A binder at this site on a thiamine pyrophosphate-binding protein from Streptosporangium must cover a mostly nonpolar surface while accommodating the charges around it. The target offers a helix bearing Leu64, Gly67, Ala68 and Ala71, strand residues Phe26, Tyr52, Leu53 and Pro54, and a loop carrying Ala49, Asp50 and Arg51. Every structure and binding effect described here is predicted by computation, not measured.

Target sequence: MDVIAARETERTPVLAEEVFAAGYDFITGVPDSHLAGFLSGLAEHPRAADRYLPGTREDNCVALAAGAYLAGATPLVFMKSAGLGTCVDALTSLALVYRVPLVLMVSWAGHDGRDVPHHNVIGGPAPAVLDALGIPVLRCRLADPAQVAERLRAALRTARSSRIPVAVLCAPEGA

Starting nanobody: DVQLVESGGGLVQPGGSLRLSCAASESISDFFIMAWYRQGPGEQRELVAVIYSGGATIYADSVKGRFTISRDNAKNMVYLLMSNLRPEDTAVYYCNRGALKPWGQGTQVTVSS

Co-folded model of the target and the binder:
Amino acid sequence: MDVIAARETERTPVLAEEVFAAGYDFITGVPDSHLAGFLSGLAEHPRAADRYLPGTREDNCVALAAGAYLAGATPLVFMKSAGLGTCVDALTSLALVYRVPLVLMVSWAGHDGRDVPHHNVIGGPAPAVLDALGIPVLRCRLADPAQVAERLRAALRTARSSRIPVAVLCAPEGA
Amino acid sequence: DVQLVESGGGLVQPGGSLRLSCAASESISDFFIMAWYRQGPGEQRELVAVIYSGGATIYADSVKGRFTISRDNAKNMVYLLMSNLRPEDTAVYYCNRGALKPWGQGTQVTVSS
């Protein structure tokens, strides 16, 4: 289905545009190969210049997002599902206790068995980890950017109304 | 686009202080973030400090309590005041409006006895 360059380019600008259009205006996270299309479009987006700050550790990115929220921005944090373990302390201390409405965009590696075996083991527990933290979860497929965008809008509404973090678990592109 | 020029680096003894400067070619008052990074020999570039438009700051754990980022929007300047410097702070330091390419030339800080 994906025509190589044309569809990649077409999908990439649309999702980055939809993220900003939804009201997210500070994006941070640890880059992940499953998010490559989104991140490529984001890195080239005119609004990303001082609004996109990729990091190397997921817990630091949660702190950066919390700081951005306190500075008046609406943050989005992206990561792979394996990164959730490094964020437990940051999410409980900075986000849940101080009630910061963060949205996590989580690539759910290994869920559908299309990845290497160790990703399947790590990816399976992501919903249980988020549930144990009291973080509501919305699910979507990375192959469907319109669905991703809709889920990100819904997650933002939920995070704001409840003053808590919300996660969007994005199944990797299986196609 | 905006040009950022780092300066103020040099050779300093352990325990010493330096103030790095970042001069912007245009107004920075509308920039949501300004940041300092560093890259040691053979290492990847790492984030050191961030200052948000409202003045709030975030620091890497390795420099917290020793470094201070500040911005002067009227002068289009961003500063990094480094105190109690250690040999592991030796690096080329870069400022950026986030992580926007291209990176400037940076300014070398060498902490050596």

Residues are numbered sequentially along each chain, without an antibody numbering scheme. Substitutions are always in the binder, and each design is compared with the working design, the best so far.

Phe32 to Ile in CDR1, with Ala99 to Pro in CDR3, is computed to be strongly unfavorable. Phe32 originally lies against target Phe26, Arg51, Ala68, Ala71 and Ala73, and Ala99 against target Pro54. The variant cannot be placed reliably, so a lost ring and a constrained backbone are both possible causes.

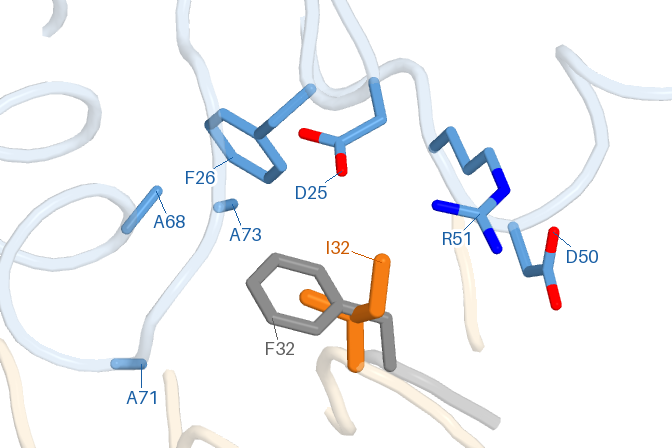
Phe32 to Ile near target Phe26, Arg51 and Ala71, with the old side chain gray, the new one orange and target residues blue. Here and below, any dashes link polar atoms that lie close in one sampled model; the text follows the consensus of the predictions, so the two can differ.

Gly98 to Met with Leu100 to Trp, both in CDR3, is also computed to be strongly unfavorable. Gly98 had grazed target Ala49, Tyr52 and Leu53, while Leu100 rested on Ala49. No dependable binding geometry emerges, perhaps because the added bulk crowds the loop.

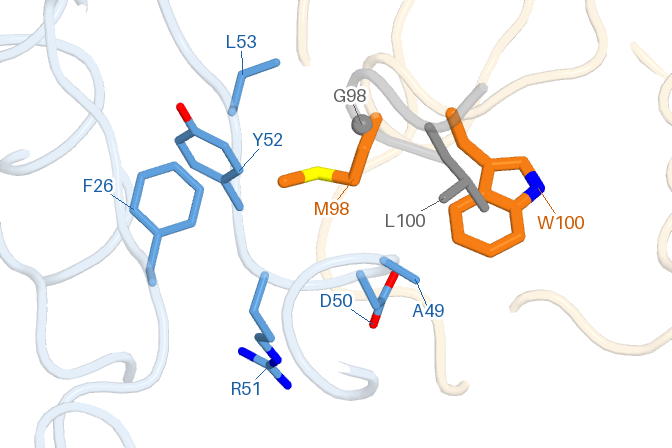
Gly98 to Met and Leu100 to Trp beside target Ala49, Tyr52 and Leu53.

Tyr52 to Ile, in CDR2, is computed to be unfavorable. The tyrosine hydrogen-bonds to the backbone of target Leu64 and covers Gly67, Ala68 and Ala71. Isoleucine retains only Gly67 and Ala68, and binder Leu47 loses target Leu64. A ring tipped with a hydroxyl seems better suited to this helix, whose small side chains leave the backbone accessible.

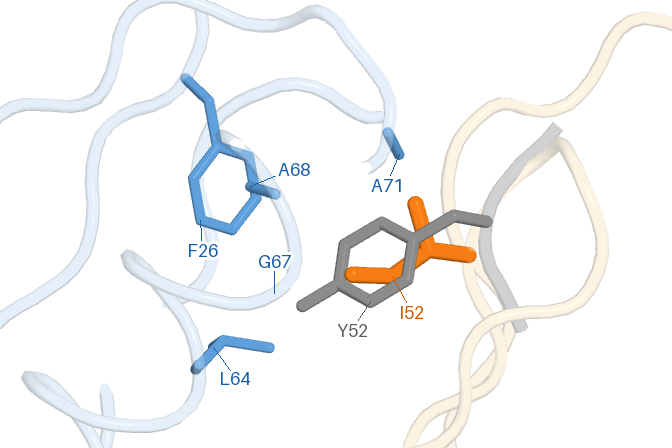
Tyr52 to Ile against target Leu64, Gly67, Ala68 and Ala71.

For Gly54 to Asn in CDR2 with Ala99 to Ser, the effect is computed to be favorable. Asn54 reaches target Ala71, where glycine had no lasting contact. Ser99 keeps target Pro54 and adds a hydrogen bond to the backbone of target Tyr52. Either gain could be responsible, and both substitutions enter the working design.

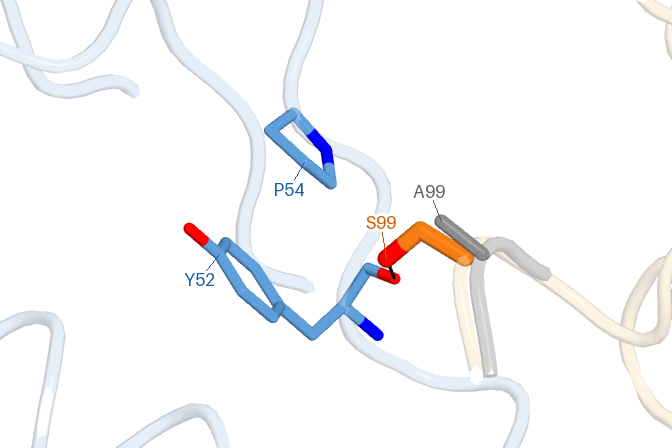
Ala99 to Ser beside target Tyr52 and Pro54.

Combining Tyr52 to Ile with Asn54 to Gly is computed to be strongly unfavorable. Isoleucine again gives up the hydrogen bond to target Leu64, and now neither position touches target Ala71. That end of the helix probably loses too much cover.

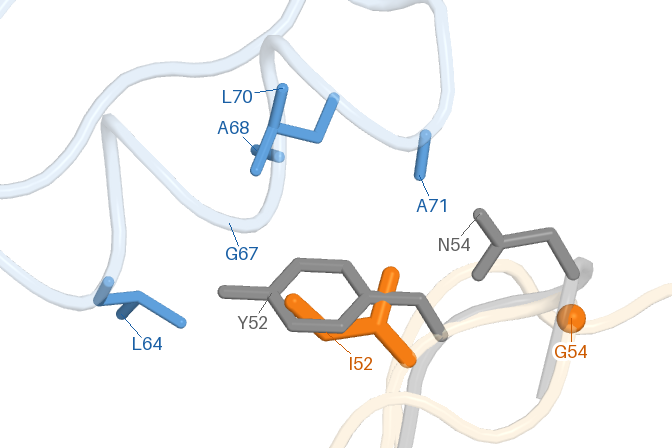
Tyr52 to Ile and Asn54 to Gly along target Leu64, Ala68 and Ala71.

Arg97 to Ile in CDR3, together with Gly98 to Met, is computed to be strongly unfavorable. Arg97 had leaned on target Ala49 and formed a salt bridge with Asp50, which isoleucine cannot do. With no trustworthy model of the complex, the missing charge cannot be separated from the extra bulk at 98.

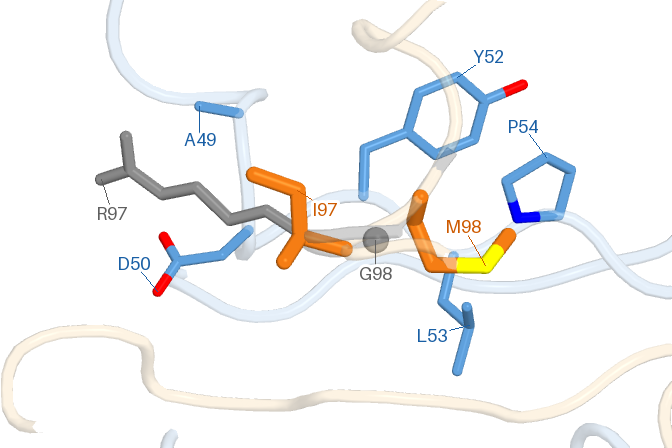
Arg97 to Ile and Gly98 to Met near target Ala49, Asp50 and Leu53.

The pairing of Phe32 to Leu and Leu100 to Ile is computed to be unfavorable. Leu32 keeps target Phe26, Arg51 and a backbone hydrogen bond to Asp50, but loses Ala68, Ala71 and Ala73. Ile100 settles against target Ala48 and Ala49, improving on leucine's faint contact. The likelier cost is therefore at 32, where leucine seems too short to bridge strand and helix.

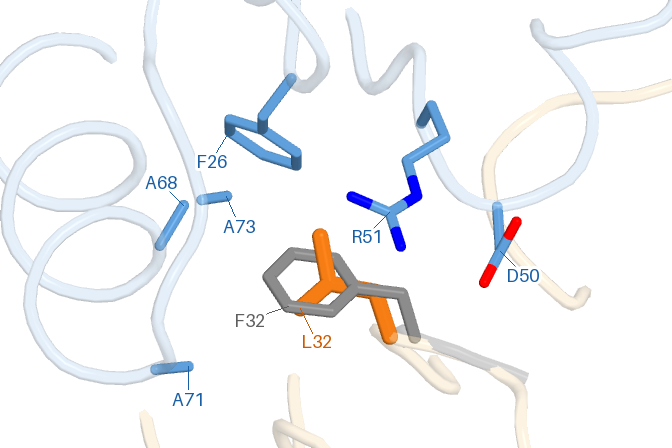
Phe32 to Leu among target Phe26, Arg51, Ala68, Ala71 and Ala73.

Gly98 to Ala with Ser99 to Gly is computed to be unfavorable. Ala98 gains contact with target Asp50 and Leu53, but binder Ile33 loses Leu53, and Gly99 lets go of target Tyr52 and Pro54. Binder Asn54 finds the backbone of target Leu70, apparently too little to compensate for a weaker hold on the strand.

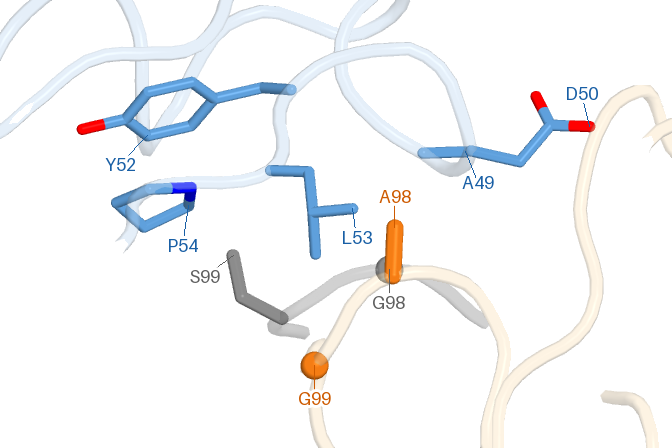
Gly98 to Ala and Ser99 to Gly beside target Asp50, Tyr52, Leu53 and Pro54.

On its own, Leu100 to Arg is computed to be favorable. Leucine only brushed target Ala49, whereas arginine rests on it and hydrogen-bonds to the backbone of target Ala43 and His45. A long side chain ending in hydrogen-bond donors plausibly suits these exposed carbonyls, even though binder Arg97 loses its packing against target Asp50. Arg100 joins the working design.

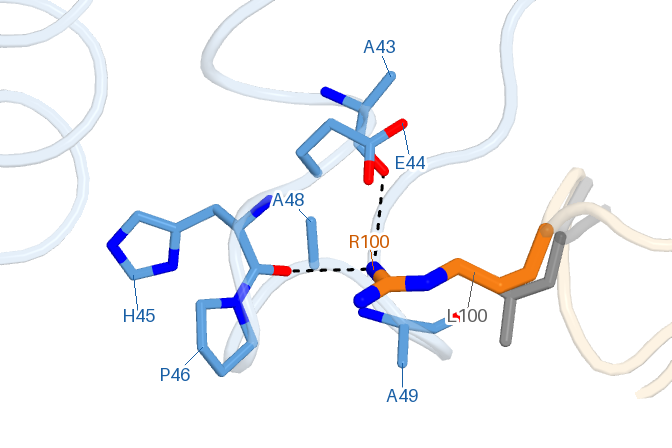
Leu100 to Arg near target Ala43, His45 and Ala49.

Tyr52 to Phe with Arg97 to Ser is computed to be strongly unfavorable. Phe52 still covers the helix and adds target Phe26, but has no hydroxyl for the backbone of Leu64. Ser97 gives up target Ala49 and hardly reaches Asp50, which binder Phe31 and the backbone of Phe32 also release. Both helix and loop appear less securely held.

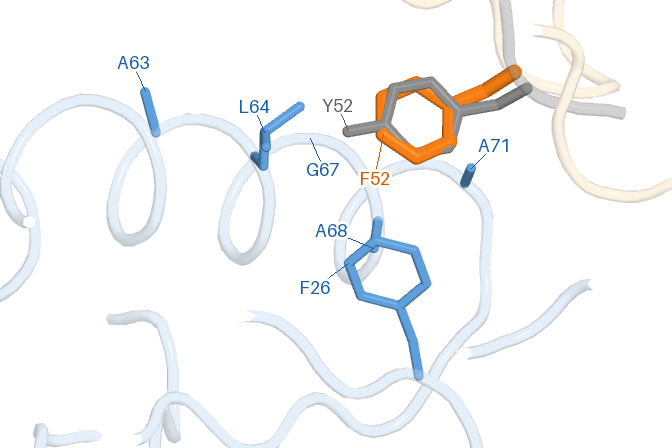
Tyr52 to Phe near target Phe26, Leu64, Gly67 and Ala68.

When Tyr52 to Phe comes with Gly98 to Ala, the result is computed to be unfavorable. The hydrogen bond to target Leu64 disappears again. Ala98 touches target Asp50, while binder residues 31 to 33 lose their contacts with it. The smaller penalty than in the preceding design hints that Arg97 matters, though neither pair isolates it.

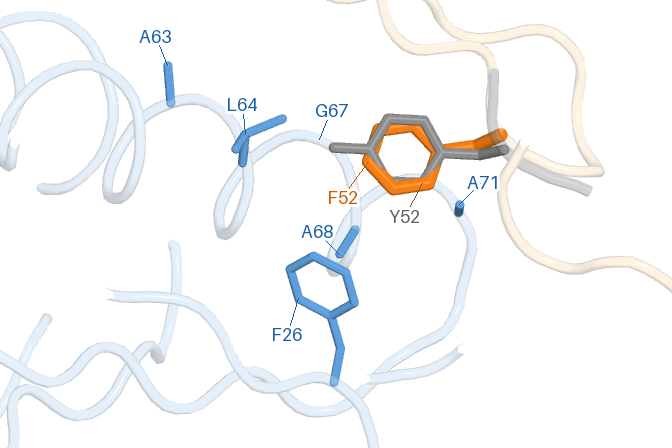
Tyr52 to Phe against target Leu64, Ala68 and Ala71.

Phe31 to Arg in CDR1, alongside Arg100 to Phe, is computed to be strongly unfavorable. Arg31 touches target Asp50 as phenylalanine did, without forming a salt bridge. Phe100 lies against target Ala43, Ala48 and Tyr52 but forfeits the hydrogen bonds to Ala43 and His45, and binder Arg97 loses target Ala49. Nonpolar contact may be a poor replacement for those bonds, although position 31 could share the cost.

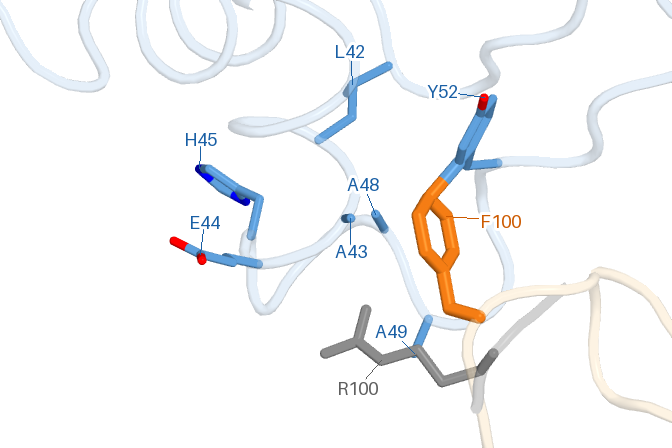
Arg100 to Phe near target Ala43, His45, Ala48 and Tyr52.

Ile33 to Met in CDR1, with Ser99 to Phe, is computed to be favorable. Met33 keeps target Phe26 and Leu53 and trades Asp50 for Arg51. Serine at this stage touched only target Pro54, while Phe99 also lies against target Tyr52 and makes a main-chain hydrogen bond with Ala49. Binder Phe31 and Phe32 lose contacts with target Asp50, but binder Asn54 gains a hydrogen bond to target Leu70, and binder Tyr59 one to target Asn60. Fuller coverage of the strand may explain the improvement, and both substitutions stay in the working design.

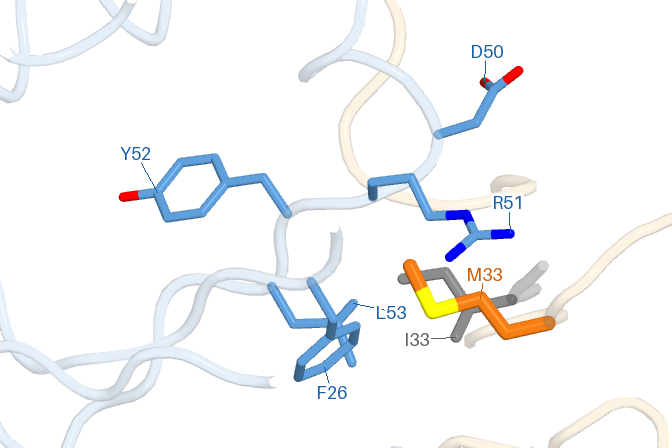
Ile33 to Met beside target Phe26, Arg51 and Leu53.

Asn54 to Val and Ile58 to Met, both in CDR2, are together computed to be strongly unfavorable. Valine keeps target Ala71 but cannot hydrogen-bond to the backbone of Leu70. Met58 touches target Ala63 and Leu64 just as isoleucine did, yet neighboring binder Tyr59 loses its backbone bond to target Asn60. The polar attachments at both ends of the helix may be what is missed.

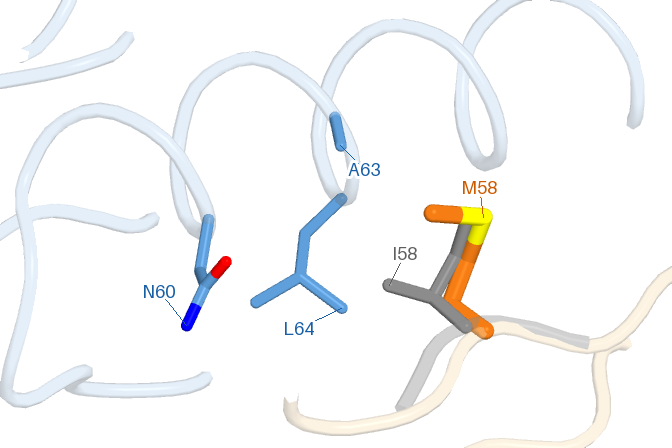
Ile58 to Met near target Asn60, Ala63 and Leu64.

Tyr52 to Ser with Gly98 to Met is computed to be strongly unfavorable, and gives no reliable arrangement of the complex. Serine keeps a hydroxyl but lacks the ring that carried it to target Leu64 and covered Phe26, Gly67, Ala68 and Ala71. Met98 has accompanied every such result it appears in, so it is also suspect.

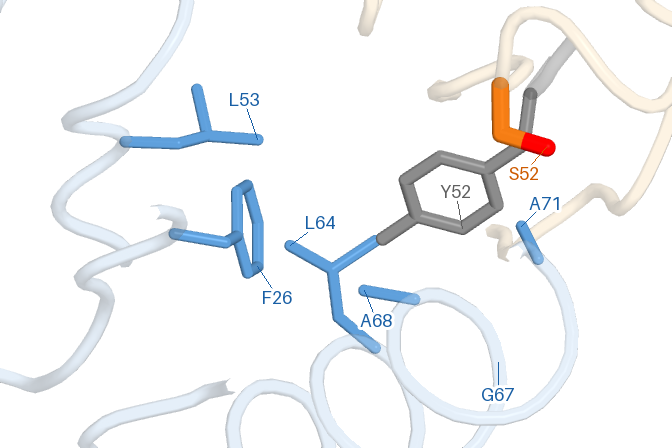
Tyr52 to Ser near target Phe26, Leu64, Gly67 and Ala68.

The best design carries Ile33 to Met, Gly54 to Asn, Ala99 to Phe and Leu100 to Arg. It is computed to be far more favorable than the start, with a confidently modelled interface in which both Arg97 and Arg100 form salt bridges with target Asp50.

Best sequence: DVQLVESGGGLVQPGGSLRLSCAASESISDFFMMAWYRQGPGEQRELVAVIYSNGATIYADSVKGRFTISRDNAKNMVYLLMSNLRPEDTAVYYCNRGFRKPWGQGTQVTVSS

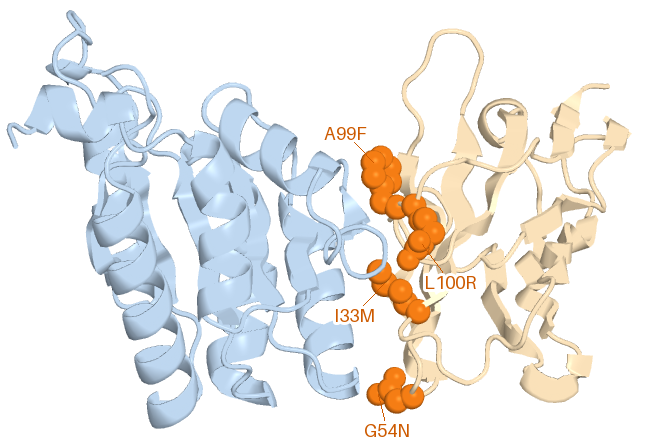
The whole complex, with the target pale blue, the binder pale orange and side chains that differ from the start as orange spheres.

For this target, the predictions favor aromatic residues at binder positions 32 and 52 over target Phe26 and the small residues of the helix, with tyrosine at 52 to reach the backbone of Leu64. They favor a polar Asn54 near target Leu70 and nonpolar Ile58 over Ala63 and Leu64. Met33 and Phe99, tested only together, cover the target's strands, while arginines at 97 and 100 suit the Asp50 loop. The changes to avoid are removing the rings at 32 or 52, trading hydrogen-bonding groups at 52, 54 or 100 for nonpolar ones, losing the charge at 97, and enlarging Gly98. Only Tyr52 to Ile and Leu100 to Arg were tested singly, so the remaining preferences are inferred from paired substitutions.